Nanobody variants against a calcineurin-like phosphoesterase

The target is a calcineurin-like phosphoesterase domain-containing protein from Bacillota.

Target sequence: MNIFAIGDLHLSFANPKPMDVFGDNWSDHPEKIRAAWESAVAPEDLVLIPGDISWAMYLEEAKQDLDYVASLPGTKVMIRGNHDYWWASVSKVRKALHPSIHVLQNDAITIGDVTIAGARGWDCPGGYMFDEHDRKVYEREVLRLQMSLDAAMKQKAKHLYVMLHYPPTNEKHQSSGFLEVLAQYPVDKVIYGHLHGKEGHRHALEGVHHGIEFHLTACDYLEFAPLKLT

Starting nanobody, numbered sequentially rather than by an antibody scheme: DVQLVESGGGLVQPGGSLRLSCAASGFTFEIDFMGWFRQAPGKEREFIGAINLNTGSAFYAVSVKGRFTISRDNSKNTLYLQMNSLRPEDTAVYYCAAQEQEIVEGNFSDYWGQGTLVTVSS

Co-folded model of the target and the binder:
């Protein structure tokens, strides 16, 4: 079983939203993703999707986007991103999913010899526009990450991977509550998304930091091909 | 109407135990998690612990880990905080809290009880 990652799919089949406003490379991105995914991912493989799956506002509207994901090879594990408005109730989402798709919210799942934990995350302190509302959401998301990791520690897998939708640091790569929580657990890899375009990508946290391997896996950063982690 | 009602506070000697209860009612939406906070006089509100309502998994602040346990009785819709090996530093008003599942990015509501006083003194 190989493990892949790709996030920020930003699907919108039911009510199309043009992504090419963020760059011409987004043109036909669902077809680019499918081609690369079908070429690289075997049916027995695992694909981690760290949020922003669909632009849909409601779960019924999201079904076409979820059917697209289900049609792709492998087992999928997903978390909610900041644009996944259709993901209002995790229990309703789970009932609507094809068996090949799993979701995480305040919990963890073990597949093979790997446990997957994750949280959406939020903007970290130290940014120019970080306000009191951001602090409230940020502190909540730090608790949610810890809850997911505690759940993961009750599972006896050999490896621990973490999904975040938001980067675990600010643009200056300063310490954060997310990094502090991650350091308390035997985390092997962290994958995340949210950062788009050349300016967003410049600030990506990549490589090994404090024994943890970090990857930005936003689909435009990956040139619309799943990243092989194994 | 959403209501969280704490009970079980009181005076207890150092080293003693106390069990707090939080009766929850009136929720018409999915709750993300429930937990306990405390506020000692002259201090900021401190997180104690929280529980995932779907898995039953709980986690705790370092200051109370190993001494406090969170549990839930689904049949009574009640959250509990079992406090053991109590210390004078545990003296505070204890609050039950629930956080709704966020529908719009960054927008969610917190629900708080009125609090119950715990005093640890000889």
């Amino acid at each position: 079983m190989n493990i892949f990652a790709i996030g920020d799919l930003h699907l919108s089949f039911a009510n199309p939203k043009p992504m090419d406003v963020f760059g011409d490379n987004w043109s036909d991105h669902p077809e680019k993703i499918r081609a690369a995914w079908e070429s690289a991912v075997a049916p027995e493989d695992l694909v981690l999707i760290p949020g922003d799956i669909s632009w849909a506002m409601y779960l019924e509207e999201a079904k076409q986007d979820l059917d697209y994901v289900a049609s792709l090879p492998g087992t999928k594990v997903m978390i909610r991103g900041n644009h996944d408005y259709w993901w209002a109730s995790v229990s309703k989402v789970r009932k609507a999913l094809h068996p090949s798709i799993h979701v995480l919210q305040n919990d963890a799942i073990t597949i093979g010899d790997v446990t997957i934990a994750g949280a959406r995350g939020w903007d970290c302190p130290g940014g120019y526009m970080f306000d009191e509302h951001d602090r409230k959401v940020y502190e909540r998301e730090v608790l949610r990450l810890q809850m997911s990791l505690d759940a993961a520690m009750k599972q006896k897998a050999k490896h621990l991977y973490v999904m975040l939708h938001y980067p675990p640091t600010n643009e200056k790569h300063q310490s954060s509550g997310f990094l502090e929580v991650l350091a308390q657990y035997p985390v092997d890899k962290v994958i995340y998304g949210h950062l788009h375009g050349k300016e967003g990508h410049r600030h990506a946290l990549e490589g090994v930091h404090h024994g943890i391997e970090f990857h930005l896996t936003a689909c435009d950063y990956l040139e619309f091909a799943p990243l092989k982690l194994t | 109407d959403v209501q969280l009602v704490e009970s079980g506070g009181g005076l207890v000697q150092p080293g003693g135990s106390l069990r707090l209860s939080c009766a929850a009612s009136g929720f018409t939406f999915e709750i993300d998690f429930m937990g306990w906070f405390r506020q000692a006089p002259g201090k900021e509100r401190e997180f104690i612990g929280a529980i995932n309502l779907n898995t039953g998994s709980a986690f705790y602040a370092v200051s109370v880990k190993g001494r406090f346990t969170i549990s839930r009785d689904n049949s009574k819709n009640t959250l509990y905080l079992q406090m053991n090996s109590l210390r004078p530093e545990d003296t505070a008003v204890y609050y039950c809290a629930a956080q709704e599942q966020e529908i719009v990015e960054g927008n969610f509501s917190d629900y708080w009880g009125q609090g119950t006083l715990v005093t640890v003194s000889s």

All structures and binding changes described here are computational predictions, not experimental observations.

Round 1 makes two swaps in the starting nanobody, Phe33Gln in CDR1 and Gln101Met in CDR3. The variant scores far below its parent. Phe33 originally rests against target Arg140 and Met147, while Gln101 hydrogen-bonds to target Gln105 and the Ala88 backbone. The variant has no reliable pose. Losing either the nonpolar ring or those hydrogen bonds could be responsible, and the start remains the parent.

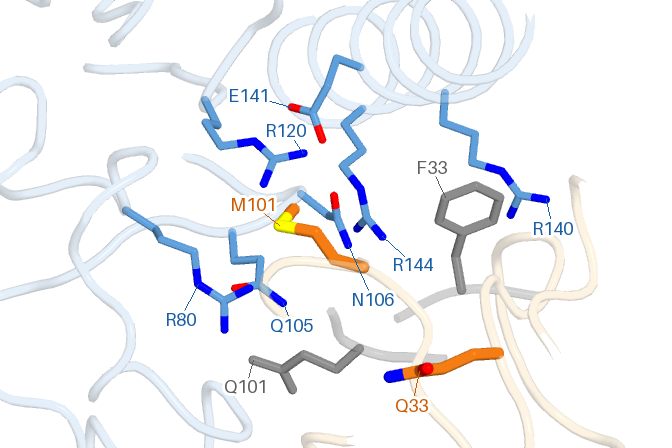
Phe33Gln and Gln101Met with target Gln105, Asn106, Arg140 and Arg144, showing old side chains in gray, new ones in orange and target residues in blue. Throughout, dashed lines are the polar contacts of just the one model drawn; some don't hold up in repeat predictions, and the text doesn't count them.

Round 2 tries Phe33Ile alone, and the predicted effect is strongly positive. Isoleucine keeps the contact with target Met147 and lies against Asn106 and Arg144 instead of Arg140. Binder Ala50, Ala58 and Gln99 gain contacts with target Met147, Lys154 and Arg144, respectively, although binder Glu30 loses its hydrogen bonds and Asp32 its salt bridge to target Arg140. A smaller hydrophobic side chain may let the nanobody settle better against this helix. This variant becomes the parent.

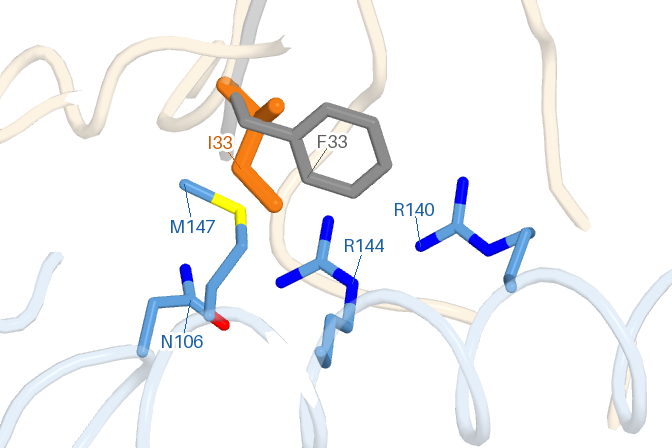
Phe33Ile among target Asn106, Arg140, Arg144 and Met147.

Round 3 puts Gly106Tyr into CDR3, which is expected to hurt badly. The glycine backbone hydrogen-bonds to target His133, whereas the tyrosine variant cannot be placed with confidence. The loop may need glycine's flexibility or lack room for a ring. Gly106 stays.

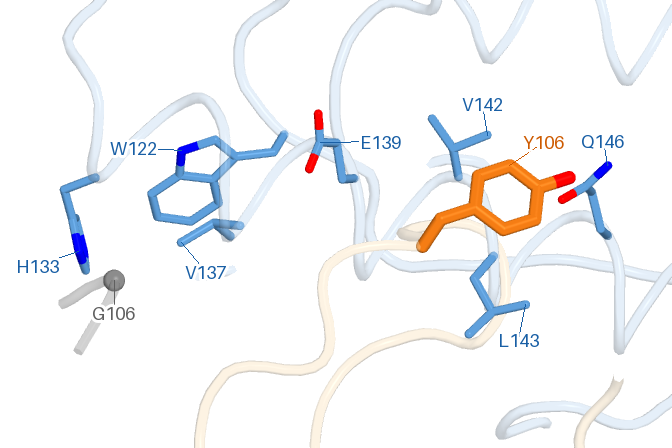
Gly106Tyr laid onto the parent's pose, with target Trp122, His133 and Val137.

Round 4 pairs Glu105Pro with Ser109Asn, both in CDR3, and the result is superior by the score. In the parent, Glu105 only grazes target Tyr85 and Trp122, but proline nestles against Arg80, Asn82 and Tyr85. Binder position 109 goes from a faint contact with target Arg140 to nothing persistent. Binder Glu30 recovers hydrogen bonds to target Ser89 and Ser91, and binder Glu102 gains a salt bridge to target Arg140, while Gln101 loses its bonds to the target backbone at Trp87 and Ala88. Proline plausibly adds packing and stiffens the loop, though its share is not isolated. Both swaps carry forward.

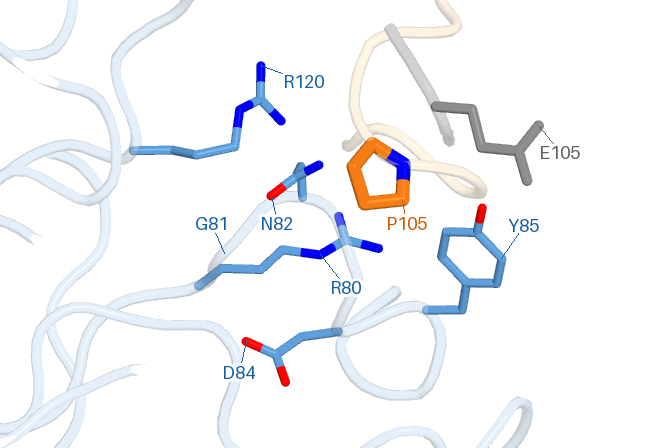
Glu105Pro, with the old binder laid onto the new pose, beside target Arg80, Asn82 and Tyr85.

Round 5 combines Asn54Asp in CDR2 with Ile103Leu in CDR3 and scores above the parent. Asn54 merely brushes target Val90, whereas the similarly sized but negative aspartate forms a salt bridge with target Arg94. Binder position 103 keeps its backbone hydrogen bond to target Arg80. The new charge pair is the likelier explanation, but the swaps are only tested together. Both join the parent.

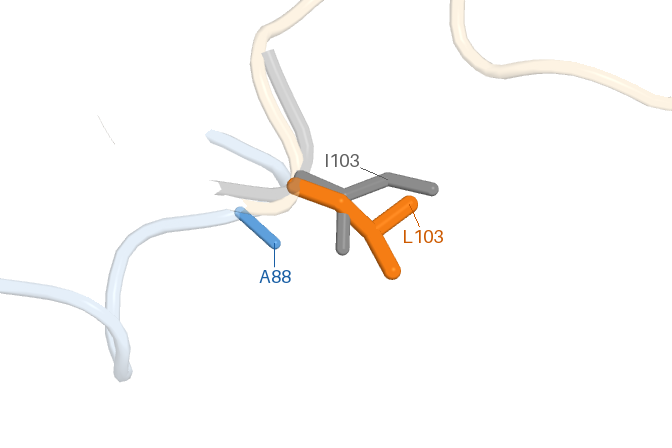
Ile103Leu near target Ala88.

Round 6 introduces Glu102Asp and Pro105Asp in CDR3, with a negative predicted effect. Glu102, despite sitting near the like-charged target Glu141, forms salt bridges with target Arg120 and Arg140. The shorter aspartate pairs with target Arg80 instead, and binder Leu103 loses its backbone bond to that arginine. Asp105 retains only a glancing contact with target Tyr85. Shorter reach and lost packing may both contribute, and neither swap is kept.

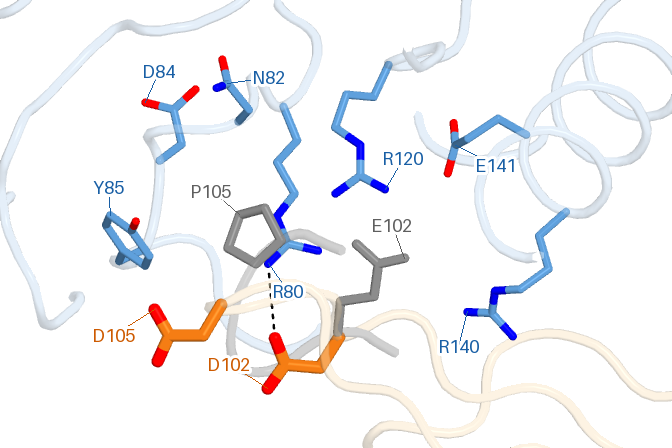
Glu102Asp and Pro105Asp with target Arg80, Tyr85, Arg120 and Arg140.

Round 7 tests Ile51Leu in CDR2 with Asp110Gly in CDR3. By the score, the variant is far inferior. Either residue at position 51 hardly reaches target Met147, and neither at 110 holds a lasting target contact. Binder Phe59 and Gln99 even gain interactions, so the contacts do not explain the drop. The parent stands.

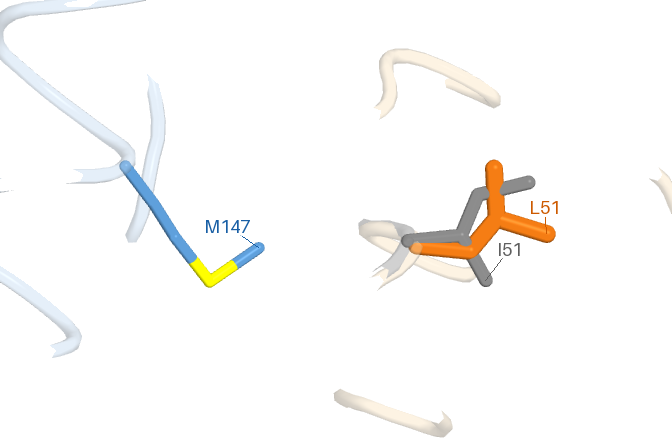
Ile51Leu near target Met147.

Round 8 brings Phe59Tyr in CDR2 and Phe108Val in CDR3, and scores about level with the parent. Tyrosine preserves the ring's contacts with target Gln146 and Asp150 and adds a hydrogen bond to Gln146. Valine still meets target Val137 and Arg140 but no longer reaches Lys136. A small gain may offset a small loss, or neither may matter. The pair is not adopted.

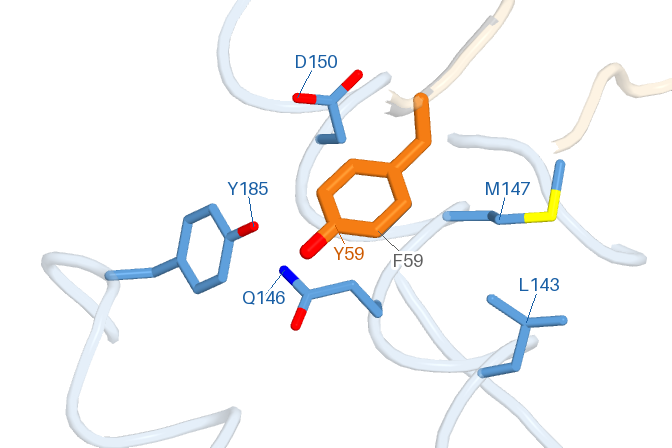
Phe59Tyr with target Leu143, Gln146, Met147 and Asp150.

In round 9, the single CDR3 swap Pro105Asn is expected to hurt. Proline's contacts with target Arg80, Asn82 and Tyr85 disappear, and asparagine finds no stable partner. Binder Glu102 also loses its salt bridge and packing with target Arg140, which suggests that proline helps position the neighboring part of the loop. Pro105 stays.

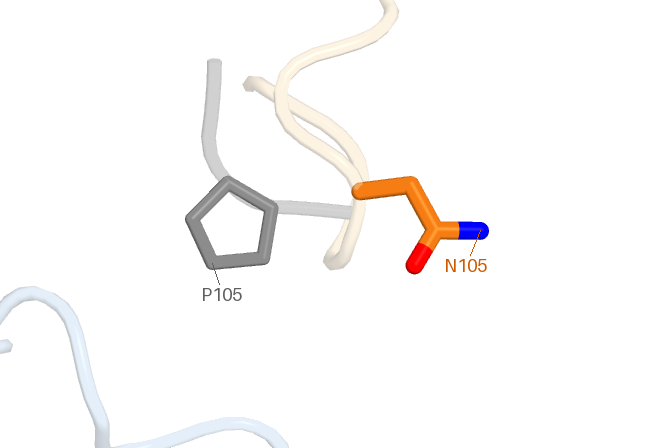
Pro105Asn, with the old binder laid onto the new pose and no target residue close enough to draw.

Round 10 makes Ala50Val in CDR2, and the predicted effect is neutral. Alanine touches target Met147, and valine extends to Leu143 as well. This hydrophobic patch seems to accept a slightly larger nonpolar group without rewarding it. The parent keeps alanine.

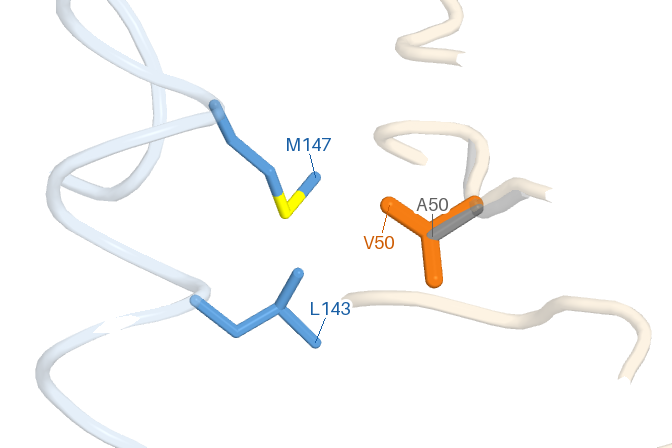
Ala50Val beside target Leu143 and Met147.

Round 11 joins Asp32Asn in CDR1 to Ser57His in CDR2, and the pair scores below the parent. Neutral Asn32 keeps the hydrogen bond to target Gln105 but gives up the one to Asn106 and the salt bridge to Arg144. His57 trades serine's hydrogen bond to target Lys154 for one to Asp150, and lies along Asp150, Ala151 and Lys154. Binder Ala50 and Ala58 lose their target contacts. The missing charge may outweigh the added packing, though histidine could itself be disruptive. Both swaps are dropped.

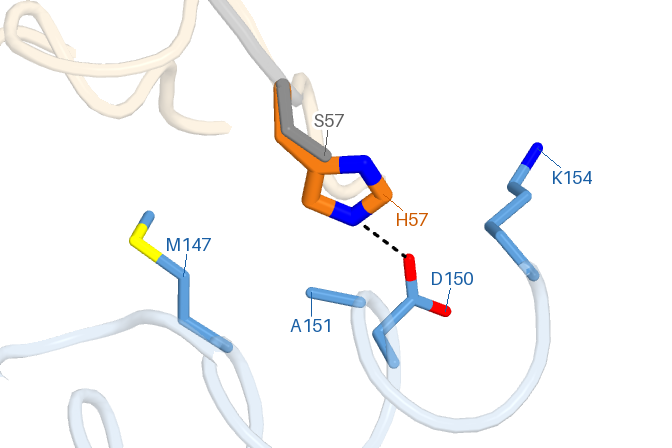
Ser57His with target Met147, Asp150, Ala151 and Lys154.

Round 12 tries Asp54Ile in CDR2, and the predicted effect is strongly negative. The salt bridge to target Arg94 gives way to packing against the polar Asn106 and Asp107. Some contacts appear elsewhere, but binder Ile33 leaves target Asn106 and Arg144, and framework Phe47 leaves target Leu143. A branched hydrophobic group here probably both forfeits the charge pair and shifts the binder. Asp54 is retained.

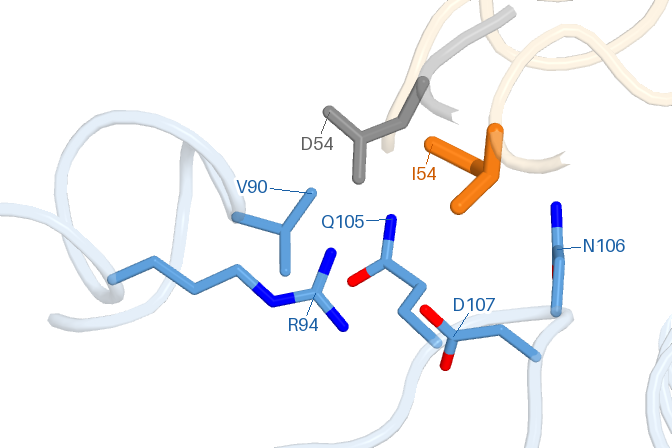
Asp54Ile among target Val90, Arg94, Asn106 and Asp107.

Round 13 places Asp32Leu in CDR1 and scores far below the parent. Aspartate links target Gln105, Asn106 and Arg144, while the leucine variant yields no dependable pose. Leucine has a similar shape but no charge or side-chain hydrogen bonding, so polar chemistry appears to be what this site needs. The parent is unchanged.

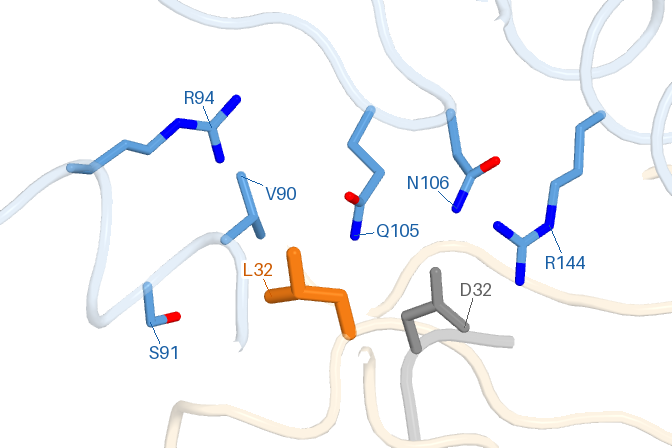
Asp32Leu with target Gln105, Asn106 and Arg144.

Round 14 combines Phe59His in CDR2 with Pro105Tyr in CDR3, a pairing expected to hurt greatly. Histidine stays against target Gln146 and Asp150 and hydrogen-bonds to both. Tyrosine keeps target Asn82 and Tyr85 but exchanges Arg80 for Trp122. Despite some new packing elsewhere, binder Glu102 loses its salt bridge to target Arg140, as it does with Pro105Asn, and binder Ala58 its bond to target Lys154. Removing proline may again disturb the loop, but the swaps cannot be separated. Neither is kept.

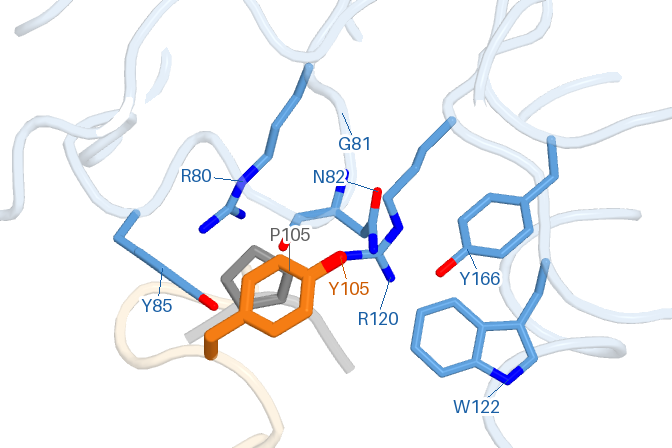
Pro105Tyr with target Arg80, Asn82, Tyr85 and Trp122.

Round 15 makes Gln101Val and Val104Ser in CDR3, and the variant is about equal by the score. Gln101's hydrogen bonds to target Gln105 and the Val90 backbone are replaced by a nonpolar contact with target Ala88. Serine at 104 leans on target Tyr85, as valine does. Both positions appear fairly tolerant, and the parent stays.

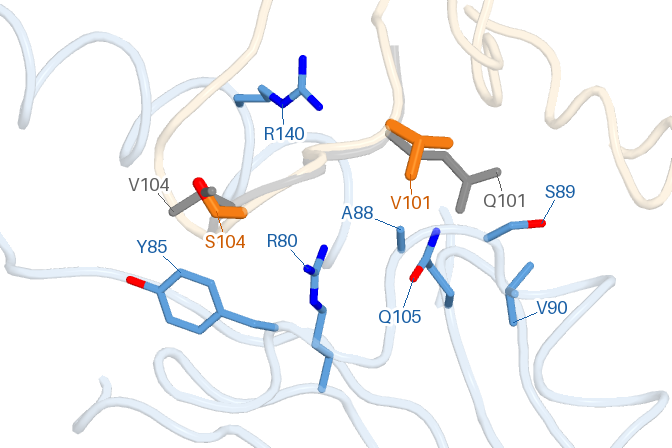
Gln101Val and Val104Ser with target Tyr85, Ala88, Val90 and Gln105.

Round 16 tests Ala50Lys in CDR2, which is far inferior by the score. Lysine still touches target Met147, but binder Phe47 loses its contact with target Leu143. Since valine is tolerated, lysine's length or charge probably suits this hydrophobic patch poorly. Ala50 stays.

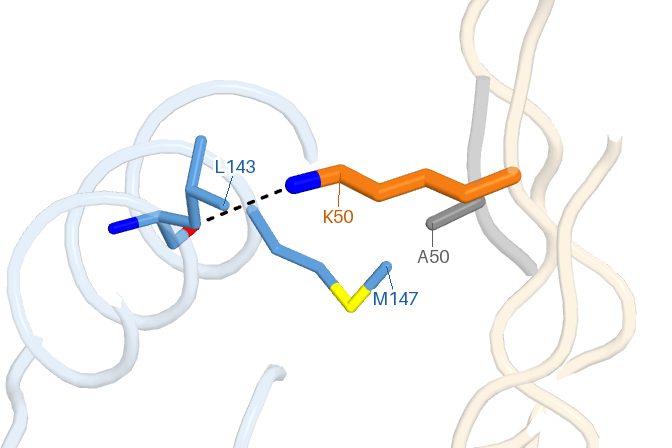
Ala50Lys beside target Leu143 and Met147.

The best design overall comes from round 5 and scores far above the start. It carries Phe33Ile, Asn54Asp, Ile103Leu, Glu105Pro and Ser109Asn.

Final sequence: DVQLVESGGGLVQPGGSLRLSCAASGFTFEIDIMGWFRQAPGKEREFIGAINLDTGSAFYAVSVKGRFTISRDNSKNTLYLQMNSLRPEDTAVYYCAAQEQELVPGNFNDYWGQGTLVTVSS

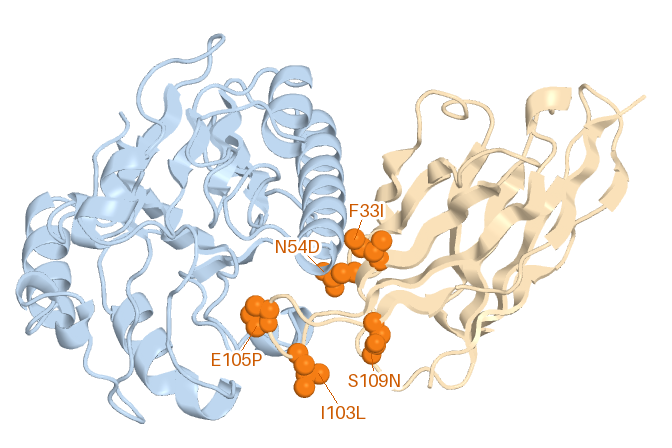
The whole final complex, with the target pale blue, the binder pale orange and side chains that differ from the start as orange spheres.

Against this target, the predictions favor acidic binder residues facing its arginines: Asp32 for Arg144, Asp54 for Arg94, and Glu102 for Arg120 and Arg140. Single swaps support the first two, while the case for glutamate's length rests on a paired change. Around target Leu143 and Met147, they favor compact hydrophobic side chains, with isoleucine at binder position 33 and alanine or valine at 50, alongside framework Phe47. In CDR3 they favor Pro105 against target Arg80, Asn82 and Tyr85, followed by Gly106.

Binder positions 59, 101, 104 and 108 appear to allow some variation, and extra contacts alone do not ensure better predicted binding. The changes to avoid are hydrophobic residues at 32 or 54, lysine at 50, replacing the proline at 105, and a bulky ring at 106. The combination of Ile51Leu and Asp110Gly is also disfavored, although neither position makes much contact with the target.